Mutating a minibinder against a DUF3179 domain-containing protein

The target is a DUF3179 domain-containing protein from Gammaproteobacteria, possibly just one domain of it: MFNTPFNDIRLKNKQEVLALRFAGAPKNQLAIDTQFLIENPLYTNKVGQQKLIVLTDNTGANRVYDPEEVLLIHYDQDTTLTDNKGNRWLLTEGALTAADGKQLKRLPYHRAFWFGWYATYPNTRLIK

The starting design is an 84-residue minibinder: MTKFERDVINYFKKKKLYFIMLLDPYPYITFYFADKNGNLYEYKYNEILDKYTFREIDLEKDDYPFELNKEQFKQLVKIWPEDD

Structure prediction before any mutation:
């Protein structure tokens, strides 16, 4: 038997995850396999009460925003999104911005190898 | 991870500093590395200014985004996968 307290078989140790925790929900963490995000470039979840959307562009880069009450339904994997009411949103590093100037702000996130994240937060949720 | 992020991780690995995780609160990308003795290091890059700092974290005085101690960082480095 190997003593590997930092291993978890759900993913390989060096598999990259995008990972989230927030001060308002310190016992809730979420890790998302980056391969899953390549396959799901417009992805919505929440951590505690914090709703979030993860956008993955054509190069594989991930960005996380607070969608608030906006339901985004299409992302071109570049700079343009569309919501369920037909409004268009422009993606920038700091925010998603609508034509009327409303902004959905960027949320902080981590990127890690799975073994490092699991070692830190063994009760993390994992999306794969 | 972006090519930039992988390049940074590989650069420090050659110096025996092993990637633990990064934190991305735009405009910063902040990488955390540990050495074999459990010392923690911060590489903080500002995407707007294209400037960086690099420093050793004082685990007793400085804030850092982990609930891990020096011995736990040592253990992470011991299991750090060398392949891939």
């Amino acid at each position: 038997m190997f003593n590997t307290p930092f291993n978890d078989i759900r993913l390989k140790n060096k598999q990259e995850v995008l990972a989230l925790r927030f001060a308002g929900a310190p016992k809730n963490q979420l890790a998302i396999d980056t391969q899953f995000l390549i396959e799901n470039p417009l992805y919505t979840n929440k951590v505690g009460q914090q709703k979030l959307i993860v956008l993955t562009d054509n190069t594989g880069a991930n960005r996380v925003y607070d969608p608030e009450e906006v339901l985004l339904i299409h992302y071109d994997q570049d700079t343009t999104l569309t919501d369920n009411k037909g409004n268009r949103w422009l993606l920038t590093e700091g925010a998603l911005t609508a034509a009327d100037g409303k902004q959905l702000k960027r949320l902080p996130y981590h990127r890690a190898f799975w073994f490092g994240w699991y070692a830190t937060y063994p009760n993390t949720r994992l999306i794969k | 991870m972006t090519k930039f992020e992988r390049d940074v991780i590989n650069y420090f690995k050659k110096k025996k500093l092993y990637f633990i995780m990064l934190l991305d609160p735009y405009p910063y990308i902040t990488f955390y590395f540990a050495d074999k003795n459990g010392n923690l290091y911060e590489y903080k890059y500002n995407e707007i200014l294209d400037k960086y700092t690099f420093r050793e974290i004082d685990l007793e005085k400085d804030d850092y985004p982990f609930e891990l101690n020096k011995e736990q960082f040592k253990q992470l480095v011991k299991i750090w996968p060398e392949d891939d």

All structures and changes in binding here come from computation, not experiment.

The binder's first strand pairs with a target strand, with backbone hydrogen bonds from binder L22 and D24 to target Y109, H110 and R111. Binder F19 and M21 rest on target A112, F113 and W117, while the binder's second helix gathers around target F115. Each mutant is made from the working design, the best so far, and compared with it.

1. L to M at position 22, together with D to N at position 24, leaves predicted binding about the same. Binder M22 still lies against target R111 but loses a backbone hydrogen bond to H110. Binder N24 gives up the salt bridges to target R106 and R111 and a hydrogen bond to Y109. Both keep their strand pairing, which may explain the tolerance. Neither mutation is kept.

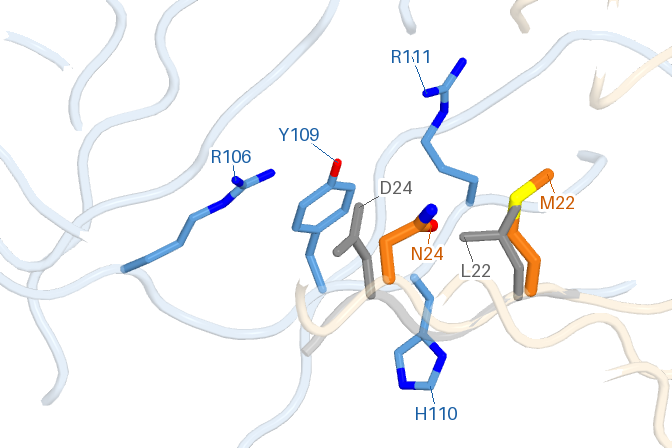
L to M at 22 and D to N at 24 beside target R106, Y109, H110 and R111, with old side chains gray, new ones orange and target residues blue. Here and below, any dashes link polar atoms that lie close in one sampled model; a bond that most other predictions lack is treated as absent in the text.

2. E to K at position 67 is predicted to strengthen binding. The loop glutamate only grazes target R21, and the lysine has no lasting contact, so the benefit is probably indirect. Nearby, binder P65 gains a backbone hydrogen bond to target Y121, and binder F66 settles against target T120. Binder K13 also no longer sits near the like-charged target K14. This becomes the working design.

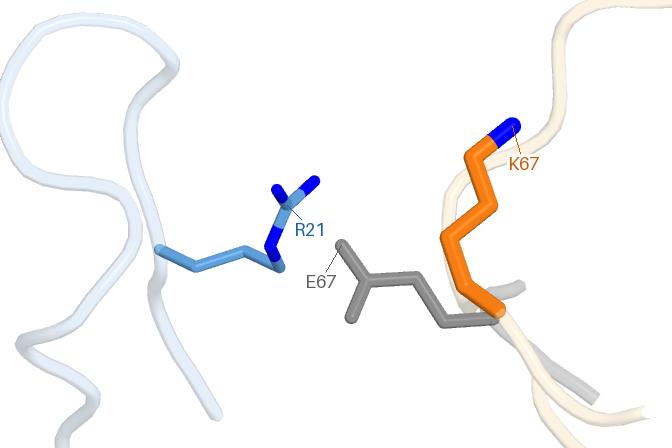
E to K at 67, with target R21.

3. With F to K at position 19, the prediction is much weaker binding. The phenylalanine, on the first strand, covers target A112 and F113, and the mutant has no reliable placement on the target. A charged lysine is probably a poor partner for that nonpolar patch. F19 stays.

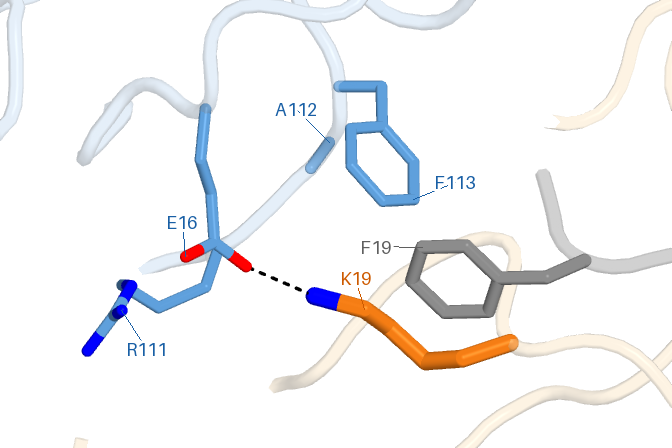
F to K at 19, with target E16, R111, A112 and F113.

4. M to K at position 21 is expected to weaken binding greatly. The methionine nestles among target H110, W117 and T120, whereas the mutant cannot be docked with confidence. Lysine is similarly long and flexible, so the likely problem is burying its charge. M21 remains.

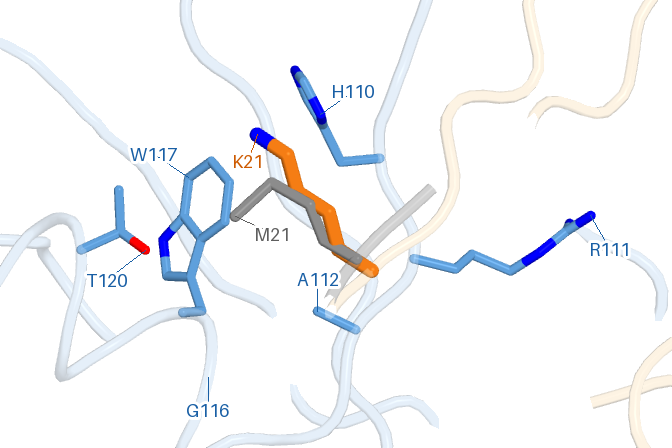
M to K at 21, with target H110, A112, W117 and T120.

5. Changing L to D at position 23 is predicted to weaken binding. The leucine leans on target H110, and the aspartate hydrogen bonds to it instead. However, binder L22 and P65 both lose contacts with that histidine, suggesting that one polar bond is a poor trade for nonpolar cover. The mutation is dropped.

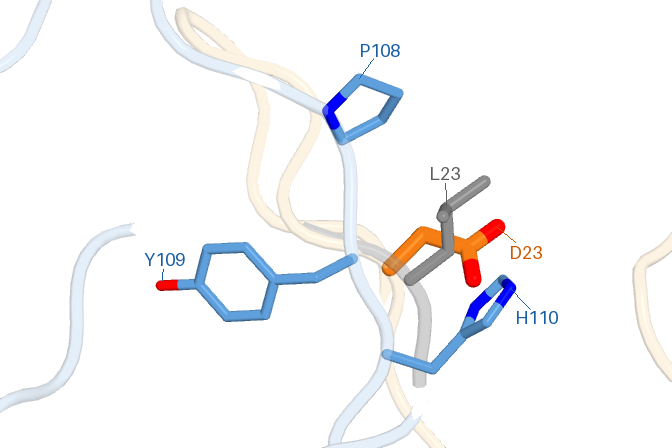
L to D at 23, with target P108, Y109 and H110.

6. P to Q at position 81 makes little difference to predicted binding. The proline, in the second helix, touches target N13, K14 and F115, while the glutamine holds no persistent contact. Binder W80 picks up packing and a backbone hydrogen bond with target K14, perhaps compensating. The working design is unchanged.

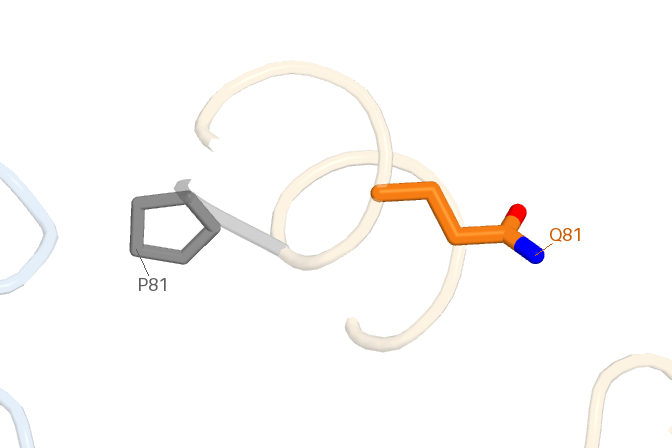
P to Q at 81, with the old binder overlaid on the new pose and no target residue near enough to draw.

7. D to N at position 24, combined with P to L at position 81, is predicted to strengthen binding. Binder N24 loses the salt bridges but hydrogen bonds to target R106 and Y109 and stays paired with the strand. Binder L81 lets go of the target, and binder W80 again engages target K14. Both positions have changed before without benefit, and neither of these mutations is tested alone, so the credit is shared. Both enter the working design.

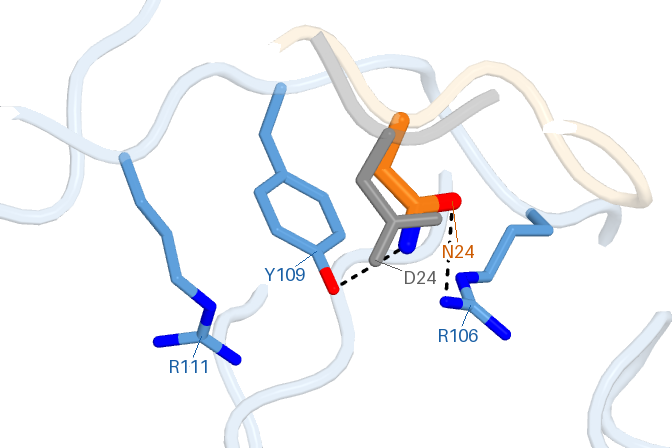
D to N at 24, with target R106, Y109 and R111.

8. Weaker binding is predicted for F to Y at position 19. The tyrosine keeps target F113 and hydrogen bonds to the backbone of R111, but loses A112. In addition, binder M1 and E5 lose packing on target R111, and binder R6 loses its salt bridge to target E16. As with lysine, a polar group seems to fit badly here, and F19 is retained.

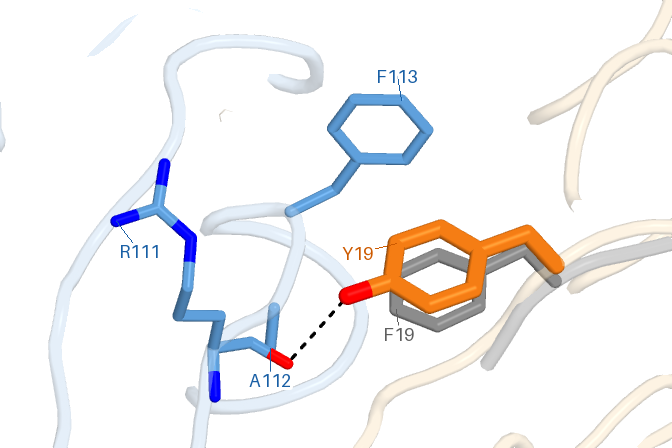
F to Y at 19, with target R111, A112 and F113.

9. W to F at position 80 weakens binding in the model. The smaller ring still meets target F113 and F115, and the backbone bond to target K14 survives. Packing against K14 is lost, though, as is the contact of binder D83 with target N13. Tryptophan's larger surface probably bridges the aromatic patch and this target loop, so it stays.

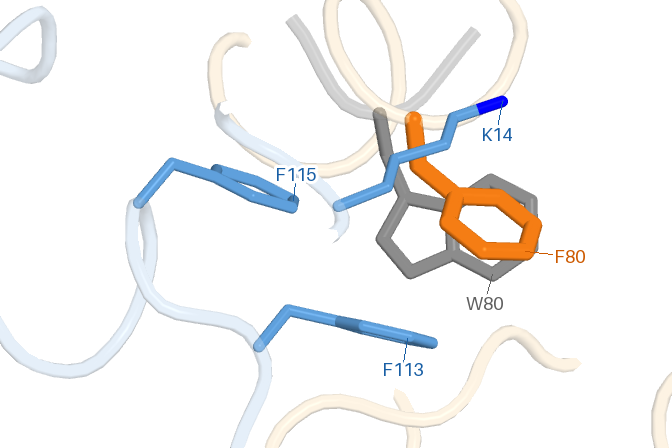
W to F at 80, with target K14, F113 and F115.

10. For R to E at position 6, binding is predicted to weaken. The arginine, in the first helix, forms a salt bridge with target E16, and the glutamate finds no stable partner. Binder M21 also slips off target T120. The charge reversal plausibly turns attraction into repulsion, and it is not kept.

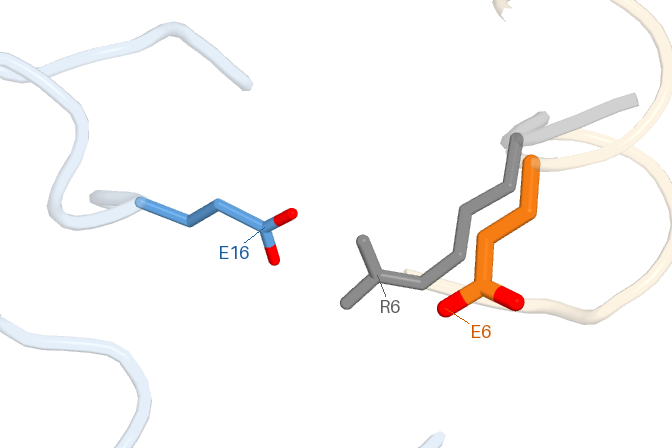
R to E at 6, with target E16.

11. M to F at position 21 brings a large predicted weakening of binding. Methionine reaches target A112, W117 and T120 in the working design, but phenylalanine keeps only A112. Taken with the lysine result, this suggests that the site needs a side chain that is both nonpolar and flexible. M21 stays.

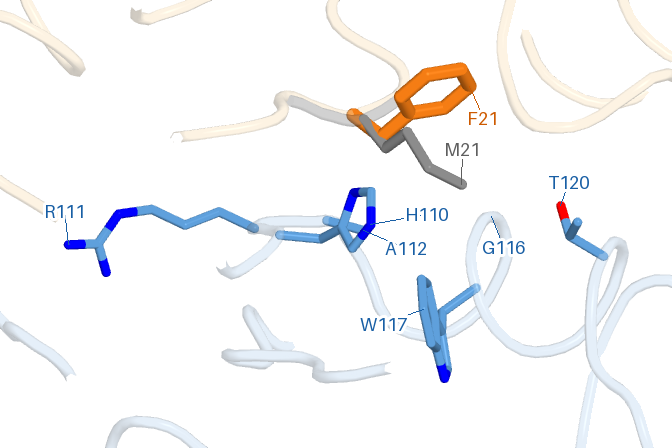
M to F at 21, with target A112, W117 and T120.

12. P to D at position 25 is expected to strengthen binding. Both residues sit against target P108, so the direct contact does not explain it. Binder Y26 loses contact with target G94 and R106, while binder E47 is no longer close to target E93. Relief of that repulsion may contribute. D25 joins the working design.

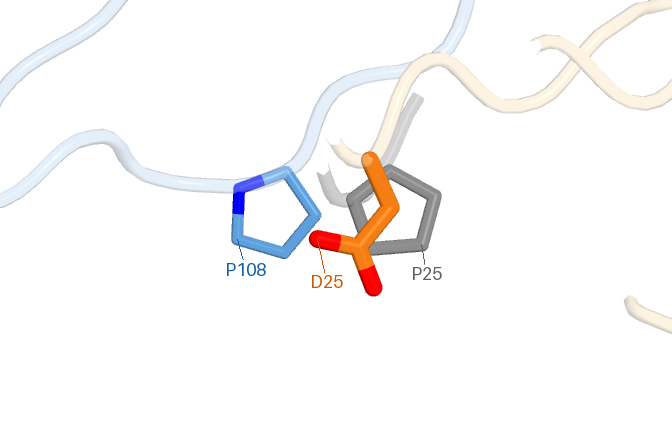
P to D at 25, with target P108.

13. Pairing F to K at position 19 with L to F at position 23 is predicted to weaken binding. Binder K19 leaves target A112 and F113 for a salt bridge with E16, near the like-charged R111. Binder F23 spreads over target P108, Y109 and H110. Meanwhile, binder M1 loses target E16, and binder E5 loses its salt bridge to target R111. The earlier lysine mutant makes K19 the likelier cause, but the effect of F23 alone is unknown. Neither is kept.

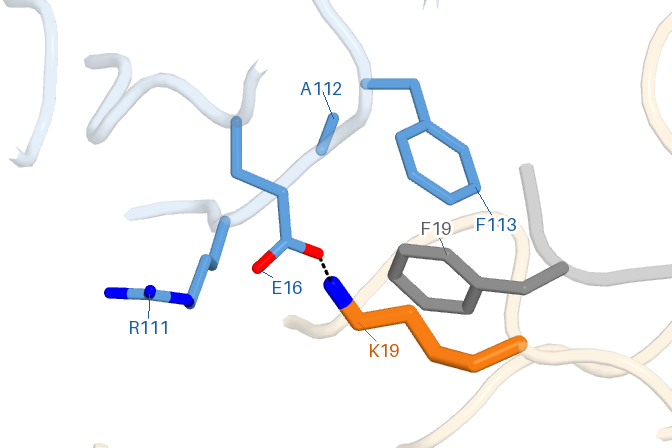
F to K at 19, with target E16, R111, A112 and F113.

14. Predicted binding is essentially unchanged by N to S at position 24. Serine keeps the hydrogen bonds to target R106 and Y109, along with the backbone pairing, so a smaller polar residue appears sufficient. The working design keeps N24.

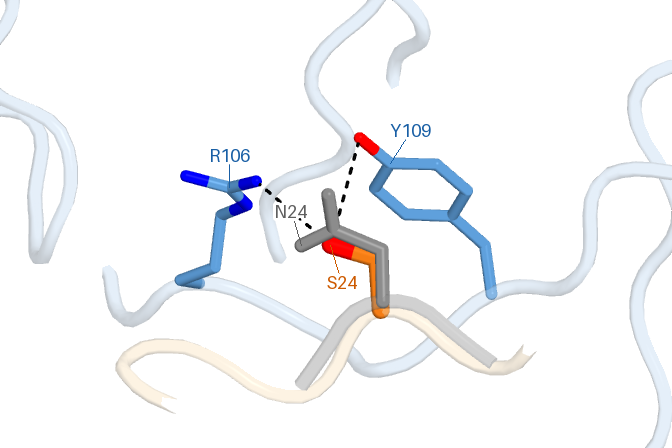
N to S at 24, with target R106 and Y109.

15. K to N at position 67, along with D to Q at position 84, is predicted to weaken binding sharply. Binder K67 only brushes target T120, whereas N67 rests on Y121. Position 84 hardly reaches target K14 either way. Farther off, binder M1 and E5 lose their bonds to target E16 and R111, and binder E47 again approaches target E93. Those shifts may matter more than the local contacts, but neither mutation can be singled out. Both are discarded.

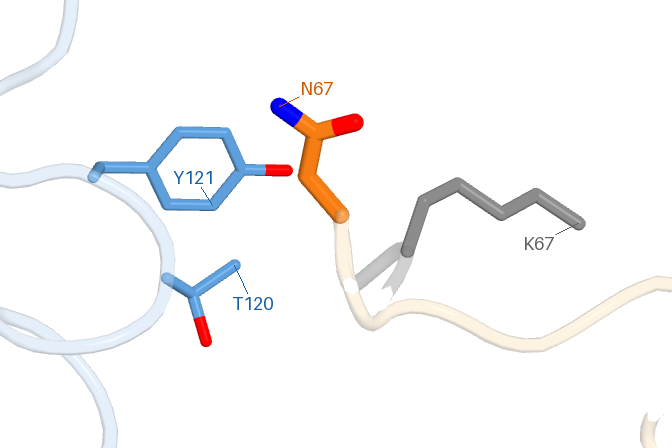
K to N at 67, with target T120 and Y121.

16. P to T at position 65 has no clear effect on predicted binding. The threonine loses the proline's packing against target H110 but keeps the backbone hydrogen bond to target Y121, which may be the more useful contact in this loop. P65 stays.

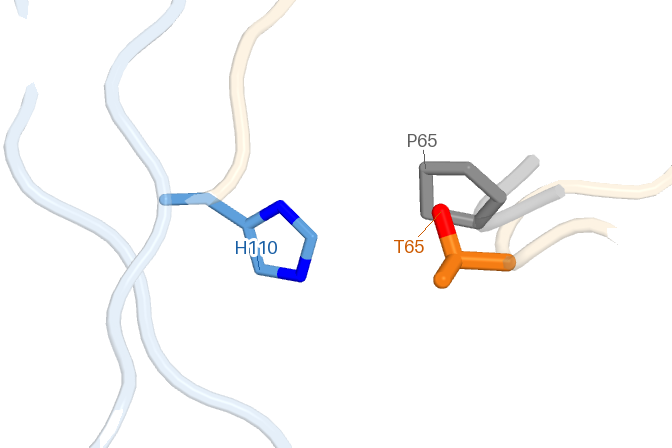
P to T at 65, with target H110.

The best design overall is mutant 12, carrying D to N at position 24, P to D at position 25, E to K at position 67 and P to L at position 81: MTKFERDVINYFKKKKLYFIMLLNDYPYITFYFADKNGNLYEYKYNEILDKYTFREIDLEKDDYPFKLNKEQFKQLVKIWLEDD

It is predicted to bind much more strongly than the starting design, and its interface is modelled with confidence.

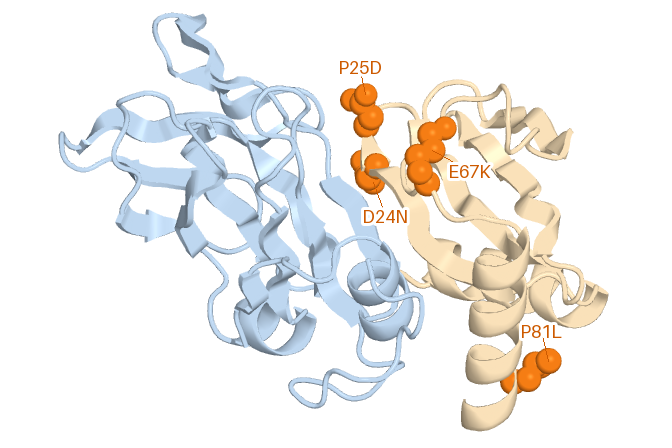
The whole final complex, with the target pale blue, the binder pale orange and the side chains that differ from the start as orange spheres.

The predictions favor a binder that pairs its backbone with target Y109 to R111 through positions 22 and 24, and covers the neighboring surface with well-fitted nonpolar side chains. That means phenylalanine at 19 for target A112 and F113, flexible methionine at 21 against W117, leucine at 23 over H110, and tryptophan at 80 spanning K14, F113 and F115. Position 24 suits a small polar residue that hydrogen bonds to target R106 and Y109, and it need not be charged.

Around that core, the predictions favor arginine over glutamate at binder position 6, aspartate over proline at 25, and lysine over glutamate at 67, the last two probably acting indirectly. They argue against charges at 19, 21 and 23, a hydroxyl on the ring at 19, a rigid ring at 21 and a smaller ring at 80, even when the replacement gains a hydrogen bond.